Interviewer: What is the target, and where does the binder sit?

Designer: The target is the sulfur carrier subunit of molybdopterin synthase from Alphaproteobacteria. The binder, a helical minibinder of 86 residues, lies across a site made mostly of strands and loops. All the structures and binding changes here are computed from predicted interfaces, not measured.

Interviewer: These are the starting sequences.

Target: MAKVKVTLTTGTALQFTDGATEVHVEARNADQMVKALEARFPGLGTAIEQTMSIAIDGVILPDAFLEKVDEDSEISILPKIGGGKKISNSKTY

Binder: SLKERAFLKYLPRIRQFFINVLQSGTRAVIRKMANILKSDKHKRALARLVARLTAGLSEALQRELKAKYDKLISQVIDAFESFLNQ

Modelled complex:
């Protein structure tokens, strides 16, 4: 396990980390990192998986979260931008 | 091929990621990312990723796809530096 620093946008920080744009978690890979973020900040791990991208050392992870991380990793998490459009649900009580 | 098509679909996602950084990041975040993209650490990480994503394609096609990625990153660095010089 290594203590990794994760950089967030201000919008993500305001929503999930009480404004902290740099947070630390213990992890050896990106999957453990996302799970640790979810444990500390409920909803953040789910949001990362559904709506965000992970960059490690400036490389955006295209798929698998087994990529190694360590205390020297430059990790950024930013919202996805692309063709996917969230389909609005009408409330149907 | 499927690998070539997947790689070419990946490039617009990368471009859009860095556009978002430029639009939503603080000046400090943009400067940090520009420095990361110019670093040897990034160059090594990029080389590993491209090799993985293009493994099995012809050498000529691997070079072509890597050149497209390198051009994209060069354009991103130029945009970030232009913003930072304002």
């Amino acid at each position: 396990m290594a203590k990794v620093k994760v950089t967030l946008t201000t919008g993500t920080a305001l929503q999930f980390t009480d404004g902290a744009t740099e947070v630390h978690v213990e992890a050896r890979n990106a999957d453990q990192m996302v799970k640790a973020l979810e444990a500390r900040f409920p909803g953040l791990g789910t949001a990362i998986e559904q709506t965000m991208s992970i960059a490690i050392d400036g490389v955006i992870l295209p798929d698998a979260f087994l990529e190694k991380v360590d205390e020297d990793s430059e990790i950024s998490i930013l919202p996805k931008i692309g063709g996917g459009k969230k389909i609005s649900n009408s409330k149907t009580y | 091929s499927l690998k070539e098509r997947a790689f070419l679909k990946y490039l617009p996602r990368i471009r859009q990621f860095f556009i978002n950084v430029l639009q939503s990041g603080t000046r400090a975040v943009i400067r940090k990312m520009a420095n990361i993209l110019k670093s040897d650490k990034h160059k090594r990480a990029l080389a590993r990723l491209v090799a993985r994503l293009t493994a099995g394609l012809s050498e000529a096609l691997q070079r072509e796809l890597k050149a497209k990625y390198d051009k994209l990153i060069s354009q991103v660095i130029d945009a970030f530096e232009s913003f930072l010089n304002q």

The first trial is V21I, in the binder's first helix. What does it do?

Designer: Val21 has no consistent contact with the target, and computed binding stays about the same with isoleucine. The longer side chain does reach the target's Leu78, but that contact seems to add little, so valine stays.

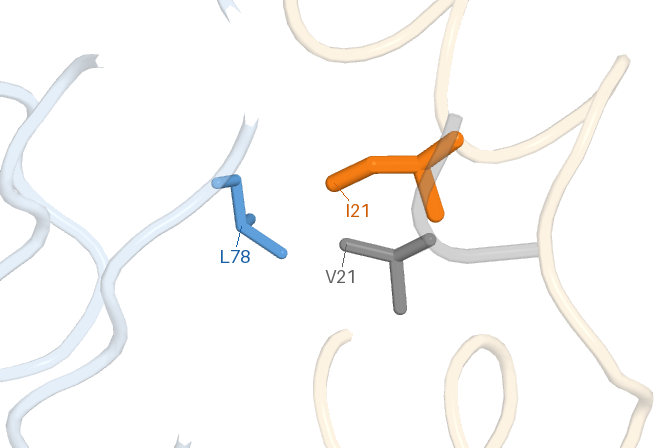
V21I beside target Leu78, with the old side chain in gray, the new one in orange and target residues in blue. Here and below, any dashes link polar atoms that lie close in one sampled model; the text counts only contacts that most of the models share.

Interviewer: What about A45W, in the third helix?

Designer: Ala45 just grazes the target's Asp57 and Val59. Tryptophan is predicted to diminish binding greatly, and the binder can no longer be placed reliably on the target. There is probably too little room for so large a ring.

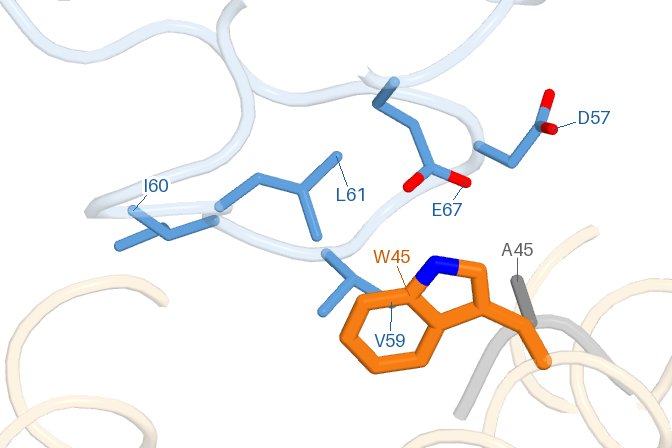
A45W with target Asp57, Val59, Ile60, Leu61 and Glu67.

Interviewer: K41E reverses a charge on the same helix. How does it fare?

Designer: Lys41 rests against the target's Asp57 and hydrogen-bonds to the backbone of its Asp72. With glutamate, computed binding goes down sharply. The binding arrangement becomes uncertain, plausibly because a negative side chain is repelled by those aspartates.

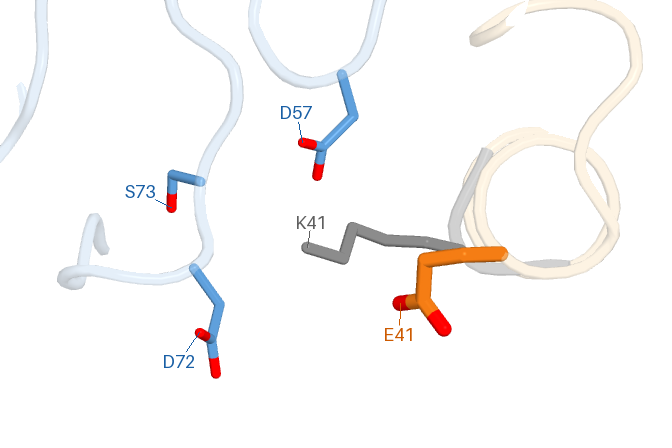
K41E with target Asp57, Asp72 and Ser73.

Interviewer: And I14L, in the first helix?

Designer: Ile14 only brushes the target's Ile60. Leucine scores far below the starting design and gives no dependable model of the complex. The two side chains are the same size, so branching may matter, but such a light contact doesn't explain the loss.

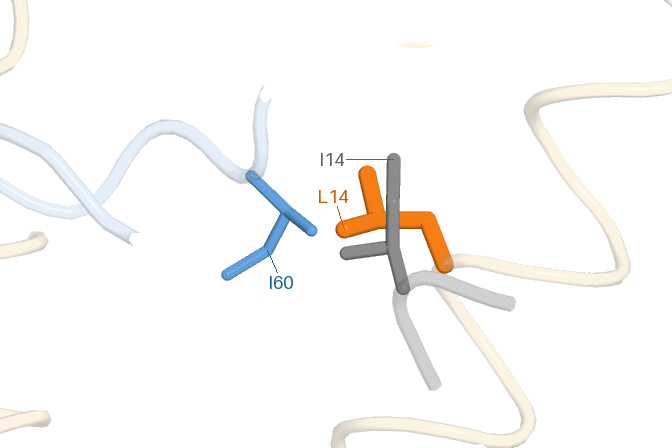
I14L beside target Ile60.

Interviewer: What happens at position 41 with K41L?

Designer: This again replaces the lysine that meets the target's Asp57 and Asp72, and it is computed to be strongly unfavorable, with no settled placement. Since neutral leucine suffers as well as glutamate, repulsion can't be the whole explanation. Lysine's positive charge and hydrogen bond probably help in their own right.

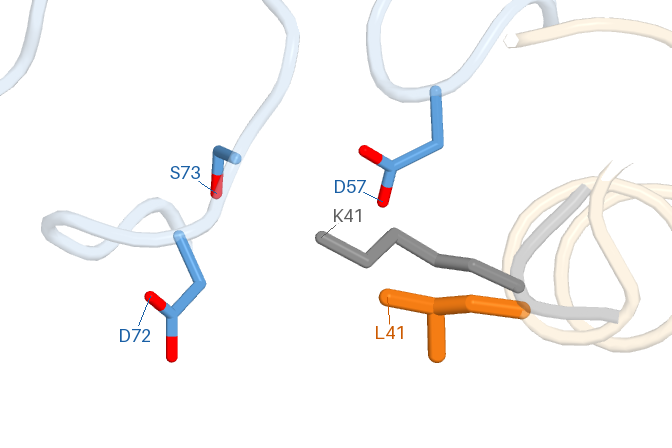
K41L laid onto the earlier design's pose, with target Asp57, Asp72 and Ser73.

Interviewer: Still working from the starting design, what does V29F do in the second helix?

Designer: Val29 makes no lasting contact with the target. Phenylalanine is predicted to boost binding greatly, making this the best design so far. Its ring lies against the target's Thr7, Ser76 and Leu78, apparently covering a strand surface that valine is too short to reach. Hydrogen bonds also appear elsewhere: binder Arg13 and Asn20 reach the backbone of target Pro62 and Pro79, respectively, and binder Lys32 reaches target Thr7.

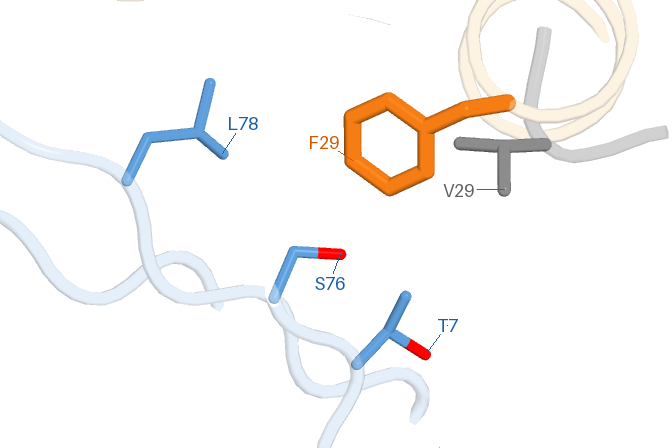
V29F with target Thr7, Ser76 and Leu78.

Interviewer: With Phe29 carried forward, how does L46A compare?

Designer: Leu46, in the third helix, skims the target's Val59. Alanine leaves predicted binding essentially level and isn't kept. It skims Val59 too, suggesting that bulk here matters little. Binder Arg13 and Lys41 gain salt bridges to target Asp63 and Asp57, without a clear net benefit.

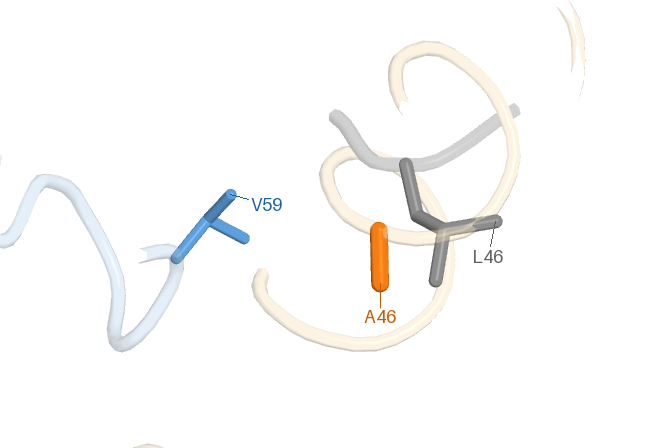
L46A beside target Val59.

Interviewer: F17D trades a ring for an acid in the first helix. What follows?

Designer: Phe17 sits against the target's Ser53, Ala55, Ile60 and Leu78. Aspartate is expected to enhance affinity, and it joins Phe29 in the best design so far. It hydrogen-bonds to Ser53 while still touching Ile60, so a polar partner for that hydroxyl may be worth more than the ring's wider coverage. Nearby, binder Asn20 gives up backbone hydrogen bonds to target Pro79 and Lys80 and settles against Ile81, while binder Phe29 reaches target Thr9.

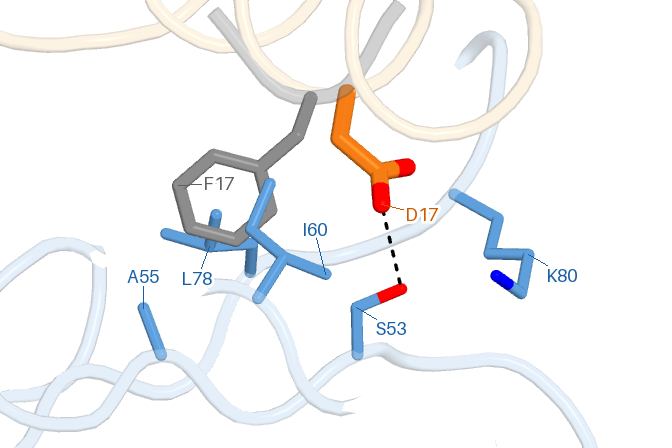
F17D with target Ser53, Ala55, Ile60, Leu78 and Lys80.

Interviewer: What does N20I do to that design?

Designer: Asn20 leans on the target's Ile81, in a loop. With isoleucine, computed binding goes down steeply and no trustworthy placement emerges. Pairing two hydrophobic residues might look attractive, but this loop may suit a polar amide better than a side chain branched close to the backbone.

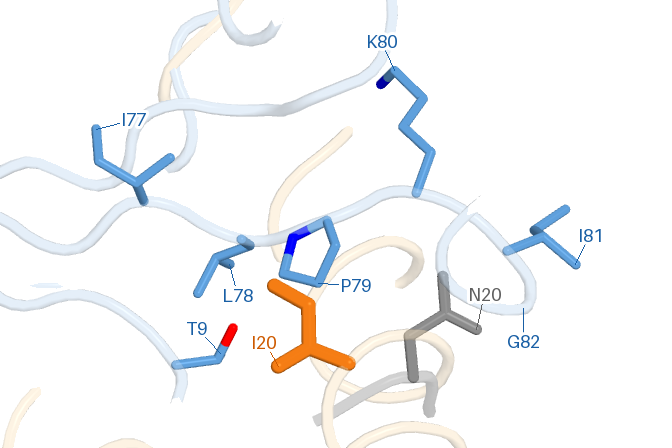
N20I laid onto the earlier design's pose, with target Thr9 and the stretch from Ile77 to Gly82.

Interviewer: And F18M, on the same helix?

Designer: Phe18 contacts the target's Ile60. Methionine scores about even with the best design so far and keeps that contact, so either hydrophobic side chain seems to serve. Phenylalanine stays.

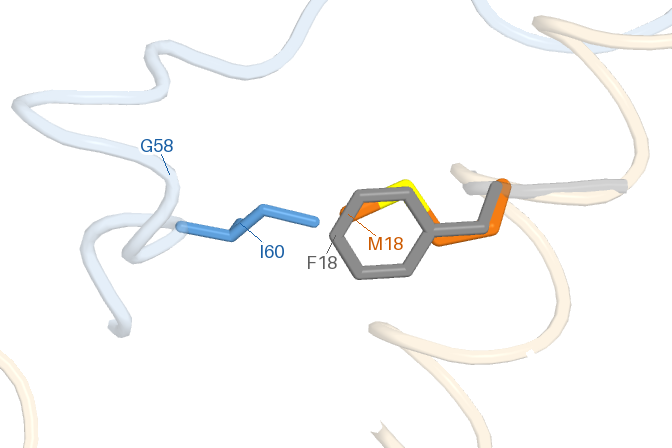
F18M with target Gly58 and Ile60.

Interviewer: How about Q16W, close by?

Designer: Gln16 has only a glancing contact with the target's Ile81. Expected affinity hardly moves with tryptophan, and the change is left behind. The ring merely grazes target Ile81 and Gly83, probably because it sits at the rim, with room to spare but little to grip.

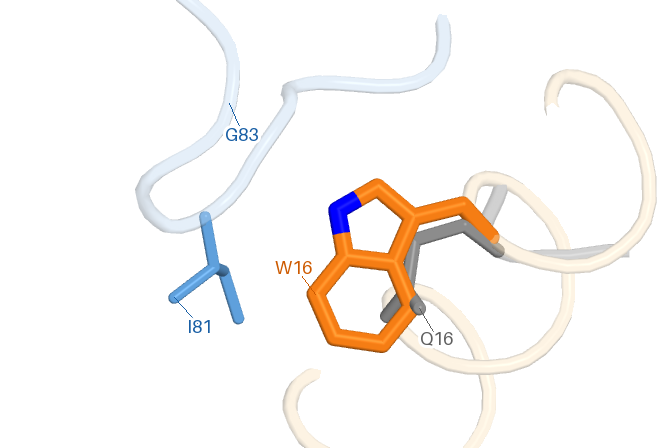
Q16W with target Ile81 and Gly83.

Interviewer: Back in the second helix, what comes of K32H?

Designer: Lys32 hydrogen-bonds to the target's Thr7 and forms a salt bridge with its Glu74, but also sits near the like charge of its Lys5. Histidine is computed to be roughly neutral, so lysine remains. The ring rests on Thr7 and hydrogen-bonds to target Ser76, while binder Phe29 picks up target Leu8. These contacts and reduced repulsion may offset the lost salt bridge.

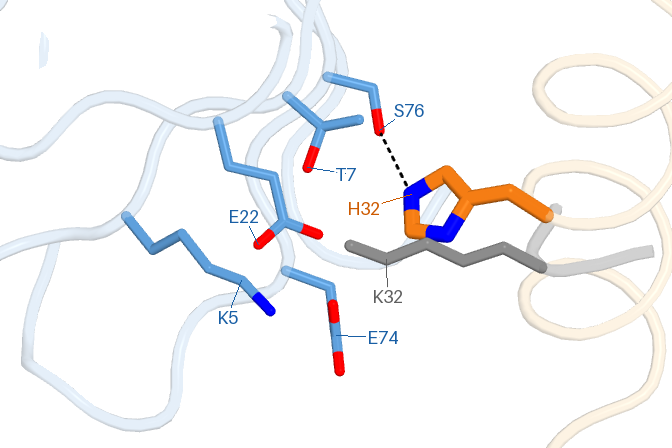
K32H with target Lys5, Thr7, Glu22, Glu74 and Ser76.

Interviewer: What is the prediction for H42I, in the third helix?

Designer: His42 hydrogen-bonds to the backbone of the target's Asp57 and lies against its Gly58. Isoleucine is expected to reduce affinity severely, and the binder's position becomes unclear. This branched side chain cannot make the hydrogen bond and probably fits the loop poorly.

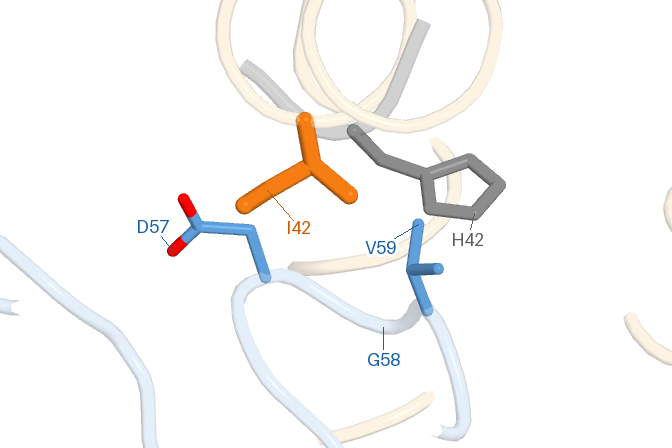
H42I laid onto the earlier design's pose, with target Asp57, Gly58 and Val59.

Interviewer: And H42Y at the same position?

Designer: It replaces the same contacts with target Asp57 and Gly58, and computed binding holds about steady, so histidine is retained. Tyrosine loses the hydrogen bond but spreads over the target's Asp57, Gly58 and Val59, and binder Phe29 again reaches target Leu8. Taken with isoleucine, this suggests that a flat ring matters more here than that particular bond.

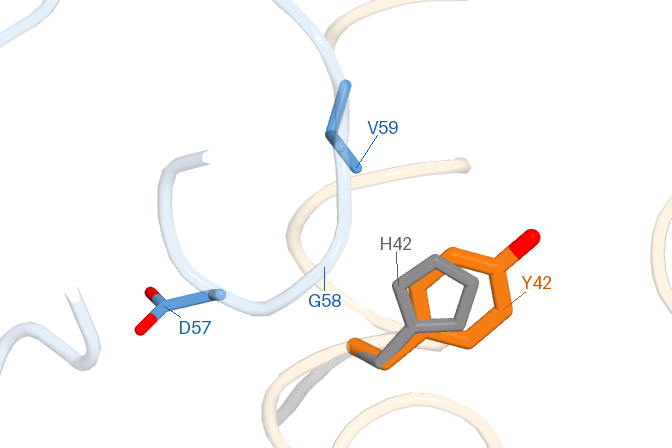
H42Y with target Asp57, Gly58 and Val59.

Interviewer: How does M33N fare in the second helix?

Designer: Met33 lightly touches the target's Gly58 and Ser76. Asparagine scores far below the best design so far, with no reliable bound arrangement. Those faint contacts don't account for it, though methionine may support the binder's own packing in a way a short polar residue can't.

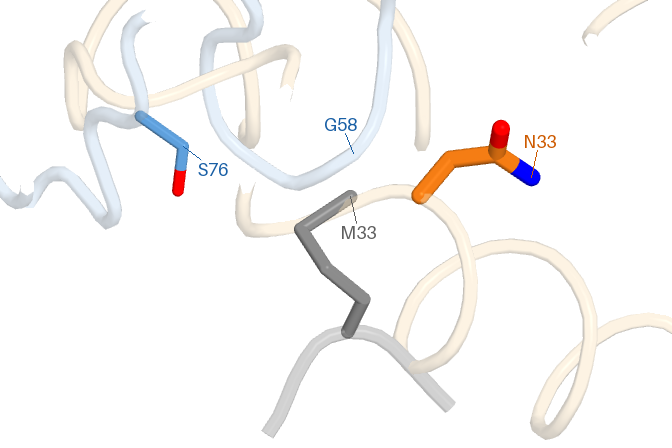
M33N laid onto the earlier design's pose, with target Gly58 and Ser76.

Interviewer: Returning to position 14, what does I14W do?

Designer: In this design, Ile14 sits against the target's Ile60. Tryptophan is predicted to diminish binding greatly. It touches Ile60 and hydrogen-bonds to its backbone, and binder Phe29 gains target Leu8. However, binder Tyr10 and Arg13 lose their hydrogen bonds to the backbone of target Ile60 and Pro62. Given the leucine result too, isoleucine's particular shape may be what seats this helix against the loop.

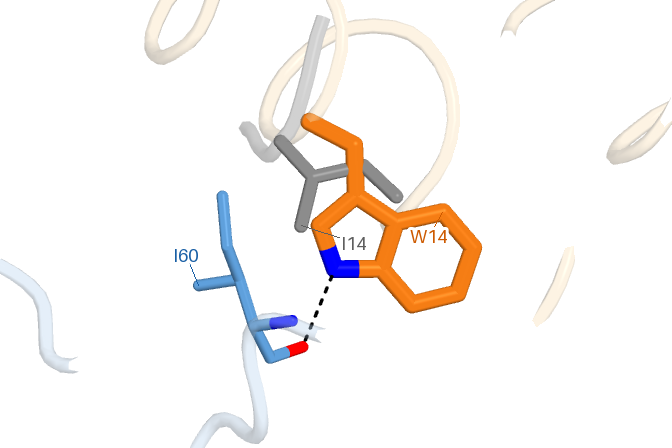
I14W beside target Ile60.

Interviewer: What about I36H, in the second helix?

Designer: Ile36 lies against the target's Asp57 and Glu74. Histidine is computed to be unfavorable, so it is dropped. It touches and hydrogen-bonds to Glu74, and binder His42 gains target Val59, but position 36 no longer meets Asp57. The new bond apparently doesn't repay the lost packing.

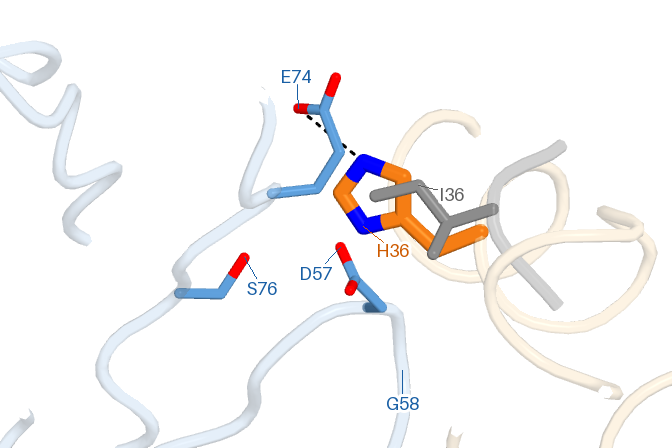
I36H with target Asp57, Gly58, Glu74 and Ser76.

Interviewer: And T26D, in the loop before that helix?

Designer: Thr26 scarcely reaches the target's Thr10. With aspartate, computed binding goes up, and the change is kept. Asp26 nestles against target Thr9 and hydrogen-bonds to both the backbone and side chain of Thr10. A carboxylate can accept bonds from an amide and a hydroxyl together, which likely anchors this loop. Binder Phe18 also gains contact with target Leu78, and Phe29 with target Leu8.

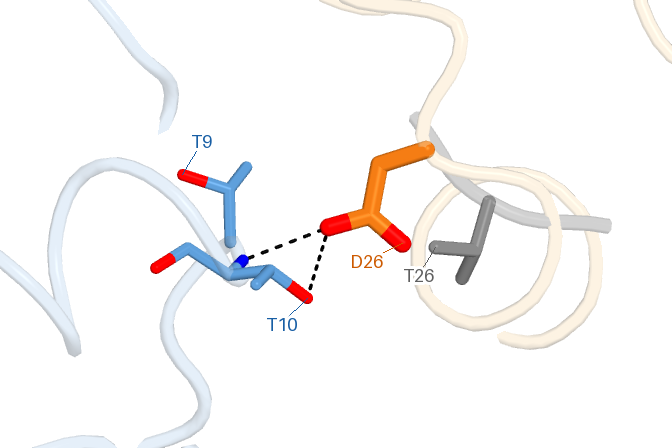
T26D with target Thr9 and Thr10.

Interviewer: Which design is best overall?

Designer: The one combining V29F, F17D and T26D. It scores far above the start, and its interface is predicted with confidence.

Final design: SLKERAFLKYLPRIRQDFINVLQSGDRAFIRKMANILKSDKHKRALARLVARLTAGLSEALQRELKAKYDKLISQVIDAFESFLNQ

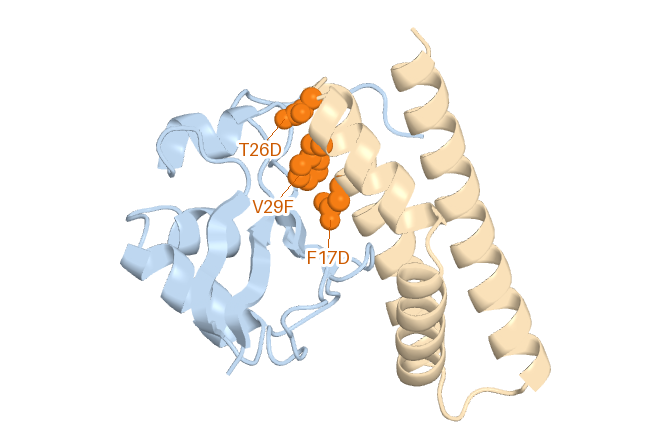
The whole final complex, with the target in pale blue, the binder in pale orange and the side chains changed by F17D, T26D and V29F as orange spheres.

Interviewer: So what does this target want from a binder?

Designer: The predictions favor an aromatic ring at binder position 29, covering the target's Thr7, Ser76 and Leu78, and aspartates at 17 and 26, bonding to its Ser53 and Thr10. Along the target loop from Asp57 to Pro62, they favor isoleucine at binder positions 14 and 36, lysine at 41, and histidine or tyrosine at 42. The hydrogen bonds from binder Tyr10 and Arg13 to that loop's backbone appear worth preserving, as do binder Asn20 and Met33. Position 18 accepts phenylalanine or methionine, and 16, 21, 32 and 46 tolerate the alternatives tried.

They argue against great bulk at 45, reshaping 14, removing the positive charge at 41, isoleucine at 20 or 42, and polar replacements at 33 or 36. A light contact doesn't mean a position is free to change, and a new hydrogen bond has to be weighed against the contacts it displaces.